# Fitting a minibinder to the helical surface of Coq4

The surface this binder covers is built mostly from helices, with stretches of leucine, valine and phenylalanine alongside a loop and a cluster of charged side chains. It belongs to Coq4, a coenzyme Q (ubiquinone) biosynthesis protein from Cyanophyceae. Our 81-residue minibinder lays two helices against it.

Target sequence: MLFSPPSPTKVQRFLDLIDRLSDALGASVPPFVNLEELRSLPVGTLGHAWAESLDRHHLAPFTTGPRRKQLHDGIHVLTGYGTDPIGEAEVQAFLLGSKFRPVHLVLGLGLLNAIAHQHPSWQMVKTRLWNAYDRGRRSSFDVDRWEPEHLWSVPLEEVQRYYRL

Starting binder: MPRRRRRSRRDRDDDDIDDFLESALTFVAYFVERIAAPGYNPGGNDADDFFTYFVSFFRFALAMLRFMIRRRARRRRRLRR

Co-folded model of the target and the binder:
Amino acid sequence: MLFSPPSPTKVQRFLDLIDRLSDALGASVPPFVNLEELRSLPVGTLGHAWAESLDRHHLAPFTTGPRRKQLHDGIHVLTGYGTDPIGEAEVQAFLLGSKFRPVHLVLGLGLLNAIAHQHPSWQMVKTRLWNAYDRGRRSSFDVDRWEPEHLWSVPLEEVQRYYRL
Amino acid sequence: MPRRRRRSRRDRDDDDIDDFLESALTFVAYFVERIAAPGYNPGGNDADDFFTYFVSFFRFALAMLRFMIRRRARRRRRLRR
Repeated sequence: MLFSPPSPTKVQRFLDLIDRLSDALGASVPPFVNLEELRSLPVGTLGHAWAESLDRHHLAPFTTGPRRKQLHDGIHVLTGYGTDPIGEAEVQAFLLGSKFRPVHLVLGLGLLNAIAHQHPSWQMVKTRLWNAYDRGRRSSFDVDRWEPEHLWSVPLEEVQRYYRL
Repeated sequence: MPRRRRRSRRDRDDDDIDDFLESALTFVAYFVERIAAPGYNPGGNDADDFFTYFVSFFRFALAMLRFMIRRRARRRRRLRR
């Protein structure tokens, strides 16, 4: 009884609470992703690729909370890693390699539990995570300094080359 | 009279802890928002997977936070001695 699956309403209330906590901490920023504007950019640009990714997955951009939350979809676009649990773990391994932060270790460990529930080949998981970490280590990417809103019209391949991805 | 303030070791440790908390909350919000999206189906997801994931995440996050706070306390004692 107490362990019933969470309802959509309970999920929405949890998300509202997280947004209120972020607002109380003073971390929230105005939205900077406008999906309609990004759709109008030339095919192959960073902005268009970002909009195309959201549309393909039937997702809206994040419009609330801290800048890092609102940037996250763009990290998937920039790196090419998927949004499934292994893909999210690849993002964390990449970011850990790019710039050590304890949070990436915590998130990576938590995602391994979600990945374990899918009964994967652990050889494959280890290989992908190691490759992502090594790619981040060799890159010049720094998510804390990334300002994609000034790069919307730049070809995605050029942005990737600039960061040595 | 404006003052140029140099960040002390203590100020950076406080910033590191705040950054960890903000980053952890951000990813929790991101992940929950994406798995609650219409049409999300990661193949076999159920209530046990949902709670298992977040329980494990909170355990690791609390352990790291305790480590960072204890490290900050040790550094502050060393600097005063």

All structures here are computed, so read every effect on binding as a prediction rather than a measurement. Each variant is made from, and compared with, the best design so far, called the parent sequence.

## Helix 1 and its surroundings

Q: Binder Phe20 rests on target Pro102, Val103 and Val106, binder Leu25 grazes target Ile18 and Leu25, and binder Phe51 has no steady partner. Would you call Phe20Leu/Leu25Thr/Phe51Gln a stronger or weaker binder?

A: Much weaker, by prediction, with no reliable placement on the target. All three replacements shed hydrophobic surface, a plausible cause, though their effects cannot be separated.

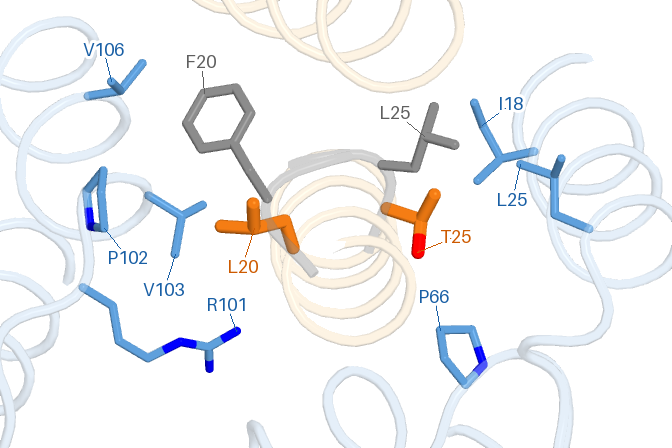
Phe20Leu and Leu25Thr near target Ile18, Leu25, Pro102, Val103 and Val106, with old side chains gray, new ones orange and target residues blue. These views use one predicted model apiece and draw its polar contacts as dashes; the text follows the consensus of the predictions, so the two can differ.

Q: Binder Ala36 touches target Val11, Ala61 brushes target Val106, and Phe51 lacks a lasting contact. Is Ala36Glu/Phe51Leu/Ala61Arg an improvement over the parent sequence?

A: No, it is predicted to be a long step backward, and its pose is uncertain. Long, charged side chains may fit poorly where alanines face valines.

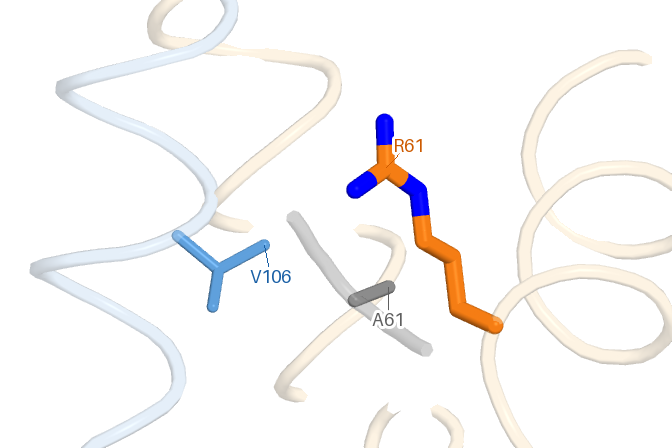
Ala61Arg beside target Val106, with the variant laid onto the parent's pose.

Q: Binder Tyr30 lies against target Phe62, His72 and Glu88, hydrogen bonding to the glutamate. What does Tyr30Lys do to binding?

A: It severely impairs predicted binding, leaving no convincing pose. Lysine could in principle pair with glutamate, but a flexible chain probably cannot replace the ring's broad packing surface.

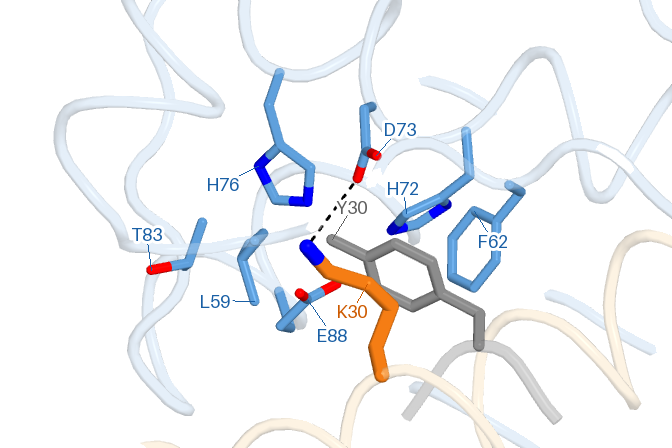
Tyr30Lys among target Phe62, His72, Asp73 and Glu88.

Q: Binder Ala36 meets target Val11, Asp49 hydrogen bonds to target His117, and Met64 covers target Pro102 and Val106. Does Ala36Trp/Asp49Gln/Met64Phe improve binding, or is it a liability?

A: It is a predicted liability, without a dependable bound structure. The added rings may crowd the interface, but no single replacement can be blamed.

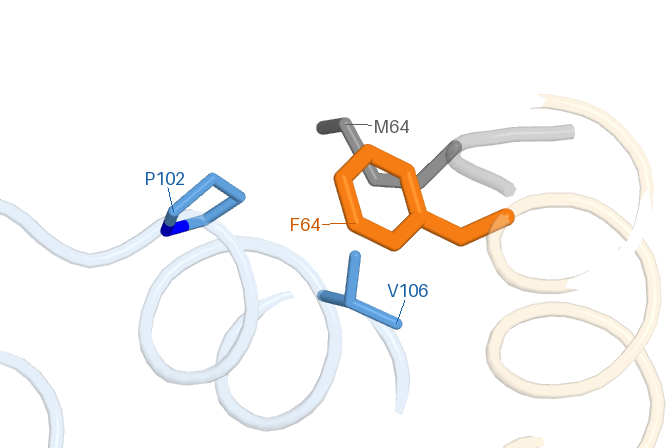
Met64Phe next to target Pro102 and Val106.

Q: Binder Arg34 leans on target Leu59 and Phe62, hydrogen bonds to the target's Ala60 backbone and forms a salt bridge with its Asp73. Would Arg34Ala be worth keeping?

A: No, computed binding declines steeply and the placement becomes doubtful. A methyl group has neither the reach nor the charge for these interactions, which likely explains the loss.

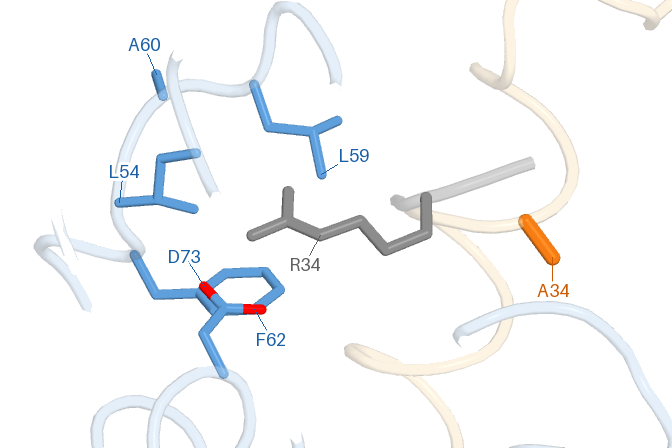
Arg34Ala laid onto the parent's pose, near target Leu59, Ala60, Phe62 and Asp73.

Q: Binder Leu25 skims target Ile18 and Leu25, Ala29 sits on target Ile18, and Phe50 touches target Pro6. Would Leu25Ile/Ala29Gly/Phe50Asn bind more strongly or more weakly?

A: More weakly, the prediction says, with no settled pose. Glycine tends to loosen helices and asparagine gives up aromatic packing, so either could contribute.

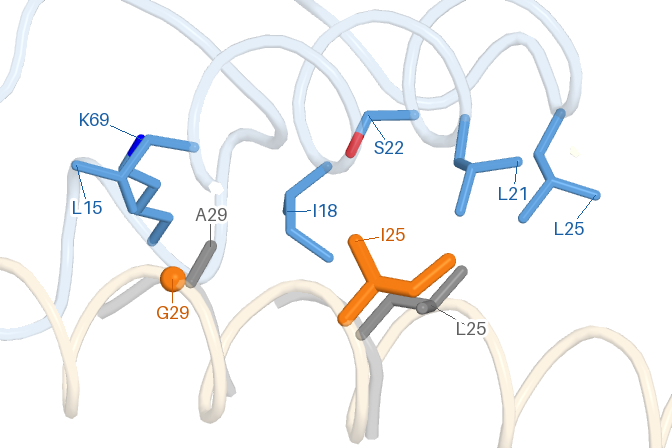
Leu25Ile and Ala29Gly near target Ile18, Leu21, Leu25 and Lys69.

Q: Binder Glu33 lies against target Leu15 and Phe62. Is Glu33Leu an improvement over the parent sequence?

A: No, predicted binding falls sharply, and the binder cannot be placed reliably. Those hydrophobic neighbors would seem to suit leucine, so the contacts do not explain this result.

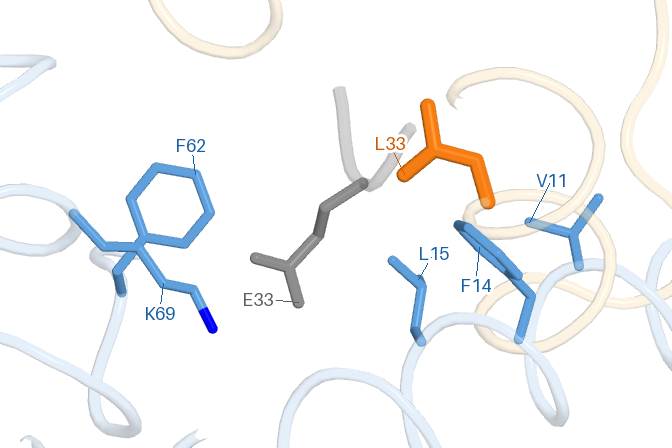
Glu33Leu laid onto the parent's pose, beside target Leu15, Phe62 and Lys69.

Q: Binder Ser23 hydrogen bonds to target Arg101 and touches target Val103, while binder Pro38 and Tyr40 have no regular partners. How does Ser23Asp/Pro38Arg/Tyr40Leu affect binding?

A: It greatly enhances predicted binding, and this variant becomes the parent sequence. Asp23 forms a salt bridge with target Arg101 and still touches Val103. Arg38 only grazes target Thr83, and Leu40 makes no steady contact. Elsewhere, binder Tyr30 switches its hydrogen bond from target Glu88 to Asp73. The new charge pair and the removal of a proline from the helix may both help, but neither is tested alone.

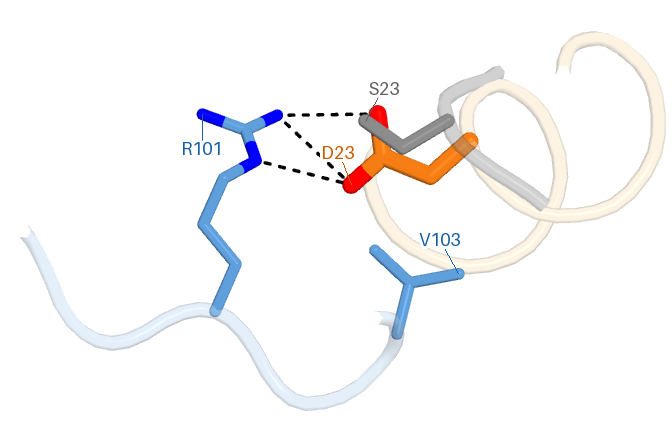
Ser23Asp beside target Arg101 and Val103.

Q: Binder Val32 presses on target Phe14 and Leu15. Does Val32Ala improve binding, or is it a liability?

A: It improves modeled binding and joins the parent sequence. Ala32 hardly reaches those residues, but binder Phe50 gains contact with target Val11, and binder Phe54 with target Phe14. The smaller side chain may let helix 2 settle against this patch, and alanine also favors helices more than valine does.

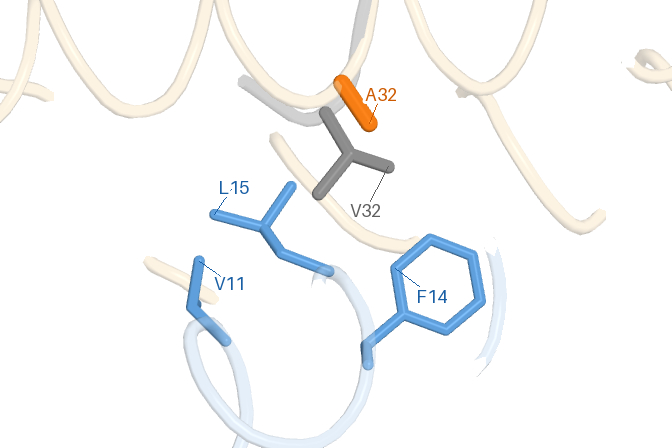
Val32Ala facing target Val11, Phe14 and Leu15.

## Helix 2 and the neighboring aromatic residues

Q: Binder Leu25 now nestles among target Ile18, Leu21, Ser22 and Leu25. Binder Tyr53 contacts target Pro85, Leu111, Ala114 and Ile115, and Met64 meets target Pro102 and Val106. Would Leu25Arg/Tyr53Trp/Met64Phe be worth adopting?

A: No, predicted binding declines and the binder shifts. Arg25 touches target Ala24 and Leu25, Trp53 retains only target Leu111 and Ala114, and Phe64 keeps methionine's partners. A charge on a hydrophobic patch, or the extra ring bulk, may drive the shift.

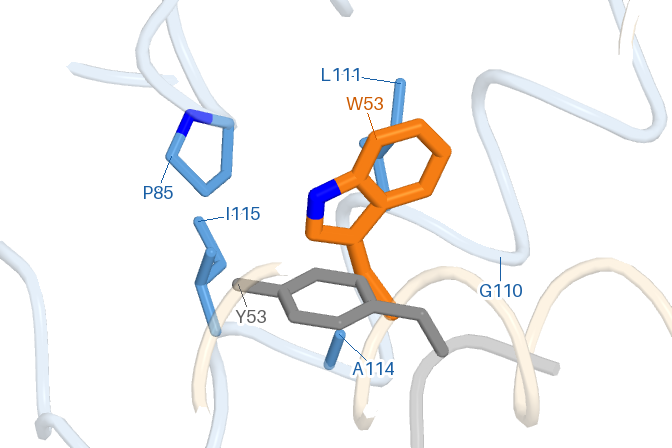
Tyr53Trp among target Pro85, Leu111, Ala114 and Ile115.

Q: Binder Asp49 now only brushes target His117. Would Asp49Pro make a stronger or weaker binder?

A: A far weaker one, as modeled. Pro49 has no steady contact, binder Tyr53 and Ser56 lose target Ala114, and Ser56 loses its hydrogen bond to the target's Gly110 backbone. Proline lacks the backbone NH used in helical hydrogen bonding, so it probably distorts helix 2.

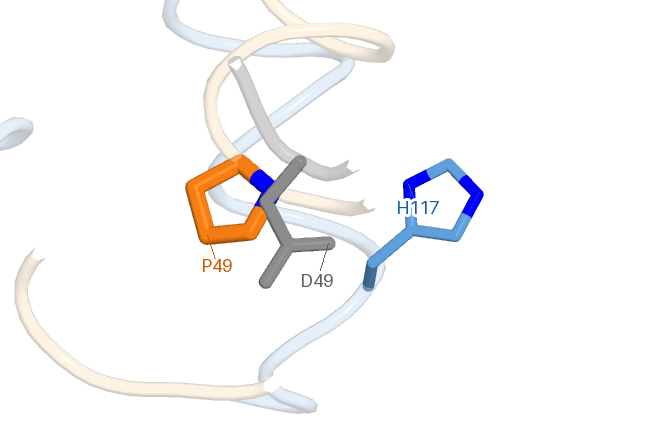
Asp49Pro near target His117.

Q: On helix 1, binder Phe27 sits against target His72, Glu88 and Leu107. Is Phe27Tyr an improvement over the parent sequence?

A: No, it is a predicted step backward. Tyr27 hydrogen bonds to target Arg68 and reaches Val103 and His104, but leaves Glu88, while binder Tyr53 and Ser56 lose contacts. Accommodating the hydroxyl may cost more than its hydrogen bond returns.

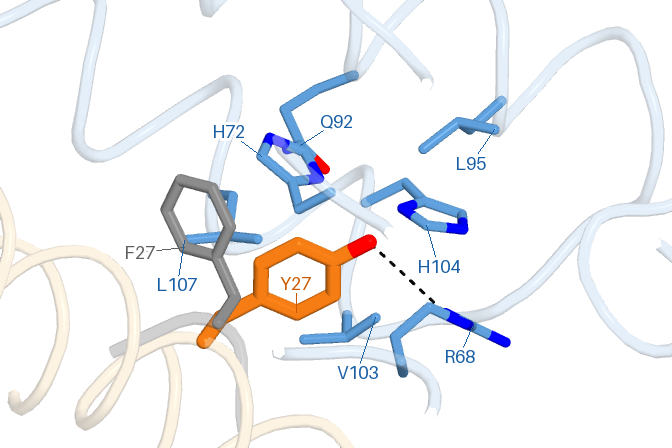
Phe27Tyr among target Arg68, His72, Val103, His104 and Leu107.

Q: Binder Tyr53 spans target Pro85, Leu111, Ala114 and Ile115. What does Tyr53Phe do to binding?

A: It leaves predicted binding about the same, and the parent sequence keeps tyrosine. Phe53 settles on target Leu107, Gly110 and Leu111. The ring apparently finds comparable packing without its hydroxyl.

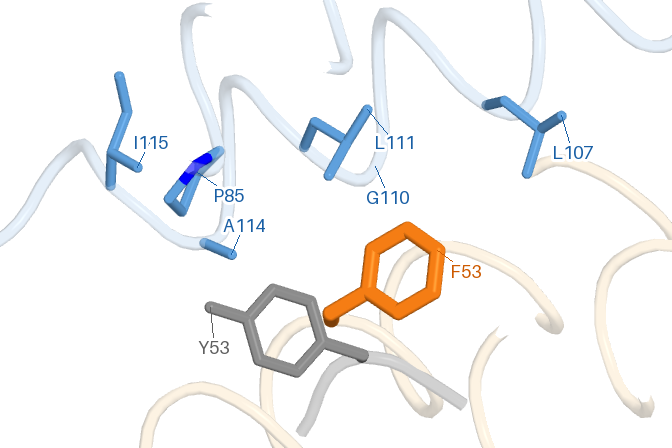
Tyr53Phe near target Pro85, Leu107, Gly110, Leu111 and Ala114.

Q: Binder Asp49 grazes target His117, Phe51 now rests on target Lys10, Val11 and Phe14, and Phe57 covers target Leu107, Gly110 and Leu111. Is Asp49Pro/Phe51Trp/Phe57Val a help or a liability?

A: A major predicted liability. Pro49 has no lasting partner, Trp51 moves to the target's Phe3 through Pro6, and Val57 keeps the same neighbors. Asp49Pro is very costly alone, so this says little about the other replacements.

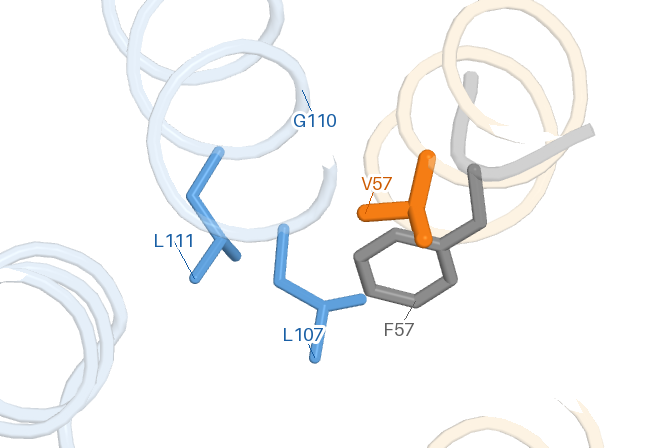
Phe57Val against target Leu107, Gly110 and Leu111.

## Around target His72 and Val106

Q: Binder Tyr30 contacts target Phe62 and His72 and hydrogen bonds to Asp73. Binder Leu25 touches target Ile18, Leu21, Ser22 and Leu25, while binder Met1 has no steady partner. Would Met1Leu/Leu25Ile/Tyr30Asn be worth keeping?

A: No, expected binding drops greatly. Leu1 remains unengaged and Ile25 loses target Ile18. Asn30 still touches target Phe62 and His72, but bonds to the Lys69 backbone instead of Asp73. Losing the tyrosine is a likely cause, consistent with Tyr30Lys, though Ile25 may contribute.

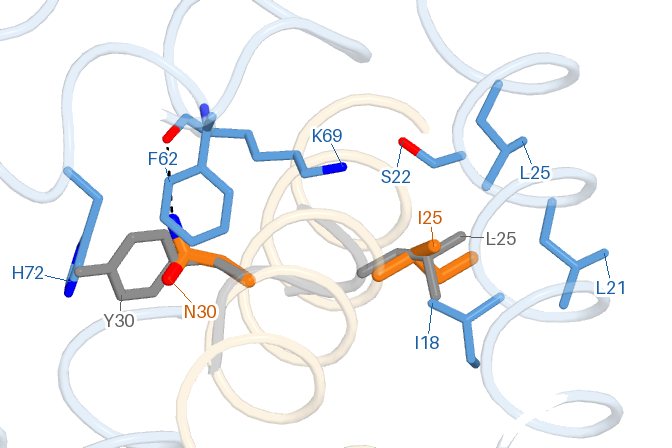
Tyr30Asn and Leu25Ile near target Ile18, Leu21, Leu25, Phe62, Lys69 and His72.

Q: On helix 2, binder Phe60 lies across target Val106, Leu109, Gly110 and Asn113. Would you call Phe60Asp a stronger or weaker binder?

A: Far weaker, by prediction. Asp60 scarcely reaches target Val106, Leu109 and Gly110. A short, charged side chain probably cannot cover this largely nonpolar surface, and shedding its water would be costly.

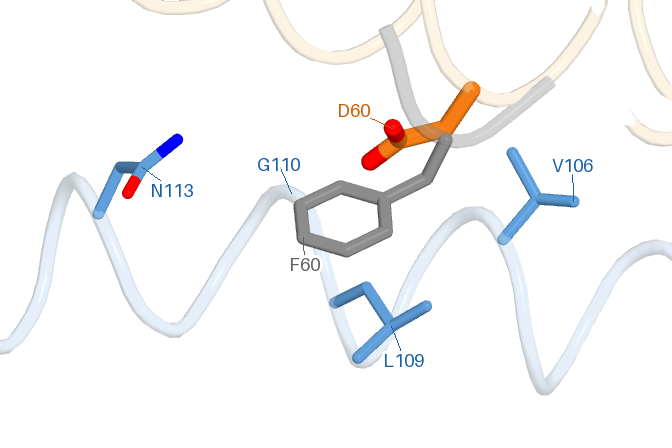
Phe60Asp facing target Val106, Leu109, Gly110 and Asn113.

Q: The adjacent binder residue, Ala61, makes glancing contact with target Val106. Is Ala61Phe an improvement over the parent sequence?

A: No, it is a computed step backward. The ring still only skims target Val106, while binder Phe54 loses target Phe14 and binder Ser56 loses its bond to target Gly110. The bulk seems to disturb the fit without adding useful packing.

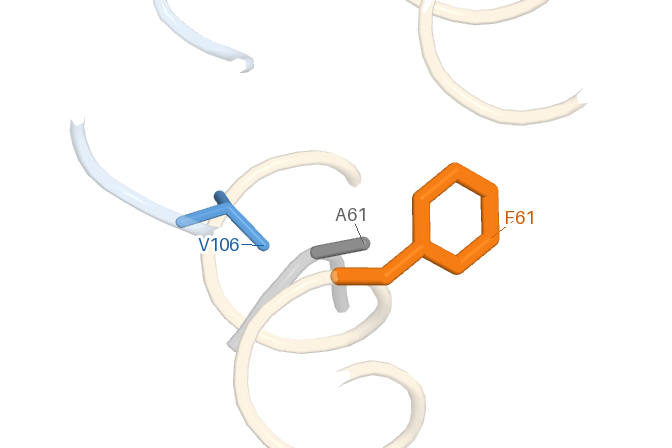
Ala61Phe beside target Val106.

Q: Binder Tyr30 engages target Phe62, His72 and Asp73, Tyr53 meets target Pro85, Leu111, Ala114 and Ile115, and Met64 touches target Pro102 and Val106. What does Tyr30Phe/Tyr53His/Met64Asn do to binding?

A: It badly impairs predicted binding, and no trustworthy pose emerges. Phe30 lacks the hydroxyl that bonds to target Asp73, and the other replacements make hydrophobic contacts more polar. Any of these could matter.

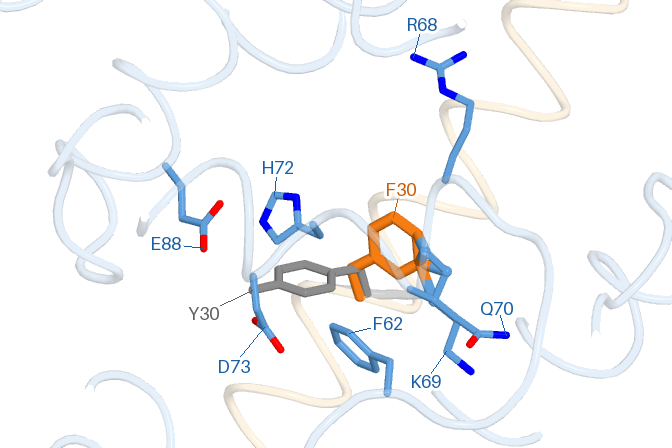
Tyr30Phe among target Phe62, Lys69, His72 and Asp73.

## The whole interface

The best design carries Ser23Asp/Val32Ala/Pro38Arg/Tyr40Leu. It is predicted to bind far better than the start, with a confidently modeled interface.

Final binder: MPRRRRRSRRDRDDDDIDDFLEDALTFVAYFAERIAARGLNPGGNDADDFFTYFVSFFRFALAMLRFMIRRRARRRRRLRR

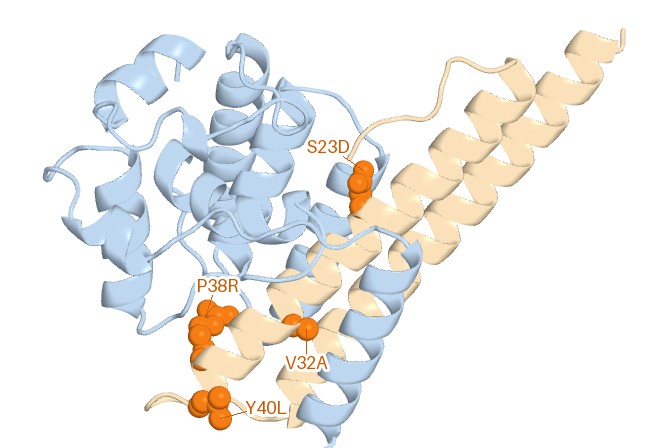
The final complex, with the target pale blue, the binder pale orange and the side chains that differ from the start as orange spheres.

On binder helix 1, the predictions favor Tyr30 and Arg34, which both combine packing on target Phe62 with polar bonds to target Asp73. They also prefer phenylalanine to tyrosine at 27, alanine to valine at 32 and, for unclear reasons, glutamate to leucine at 33. Binder Leu25 suits its hydrophobic patch, though it is never changed alone. Asp23, Arg38 and Leu40 are supported only as a group, and the salt bridge to target Arg101 is not a steady feature of the final model.

On binder helix 2, the predictions favor a broad nonpolar face. Phe50, Phe51 and Phe54 gather around target Phe14, while Tyr53, Phe57, Phe60 and Met64 follow the target from Pro102 to Ile115. The evidence is most direct for Phe60, and position 53 accepts either tyrosine or phenylalanine. Binder Ser56 adds hydrogen bonds to target Asn113 and the Gly110 backbone.

The models argue against proline at binder position 49, a short acidic side chain at 60 and bulk at 61. Overall, they favor intact helices, with rings on the hydrophobic patches, polar partners for target Asp73 and small side chains at binder positions 32 and 61.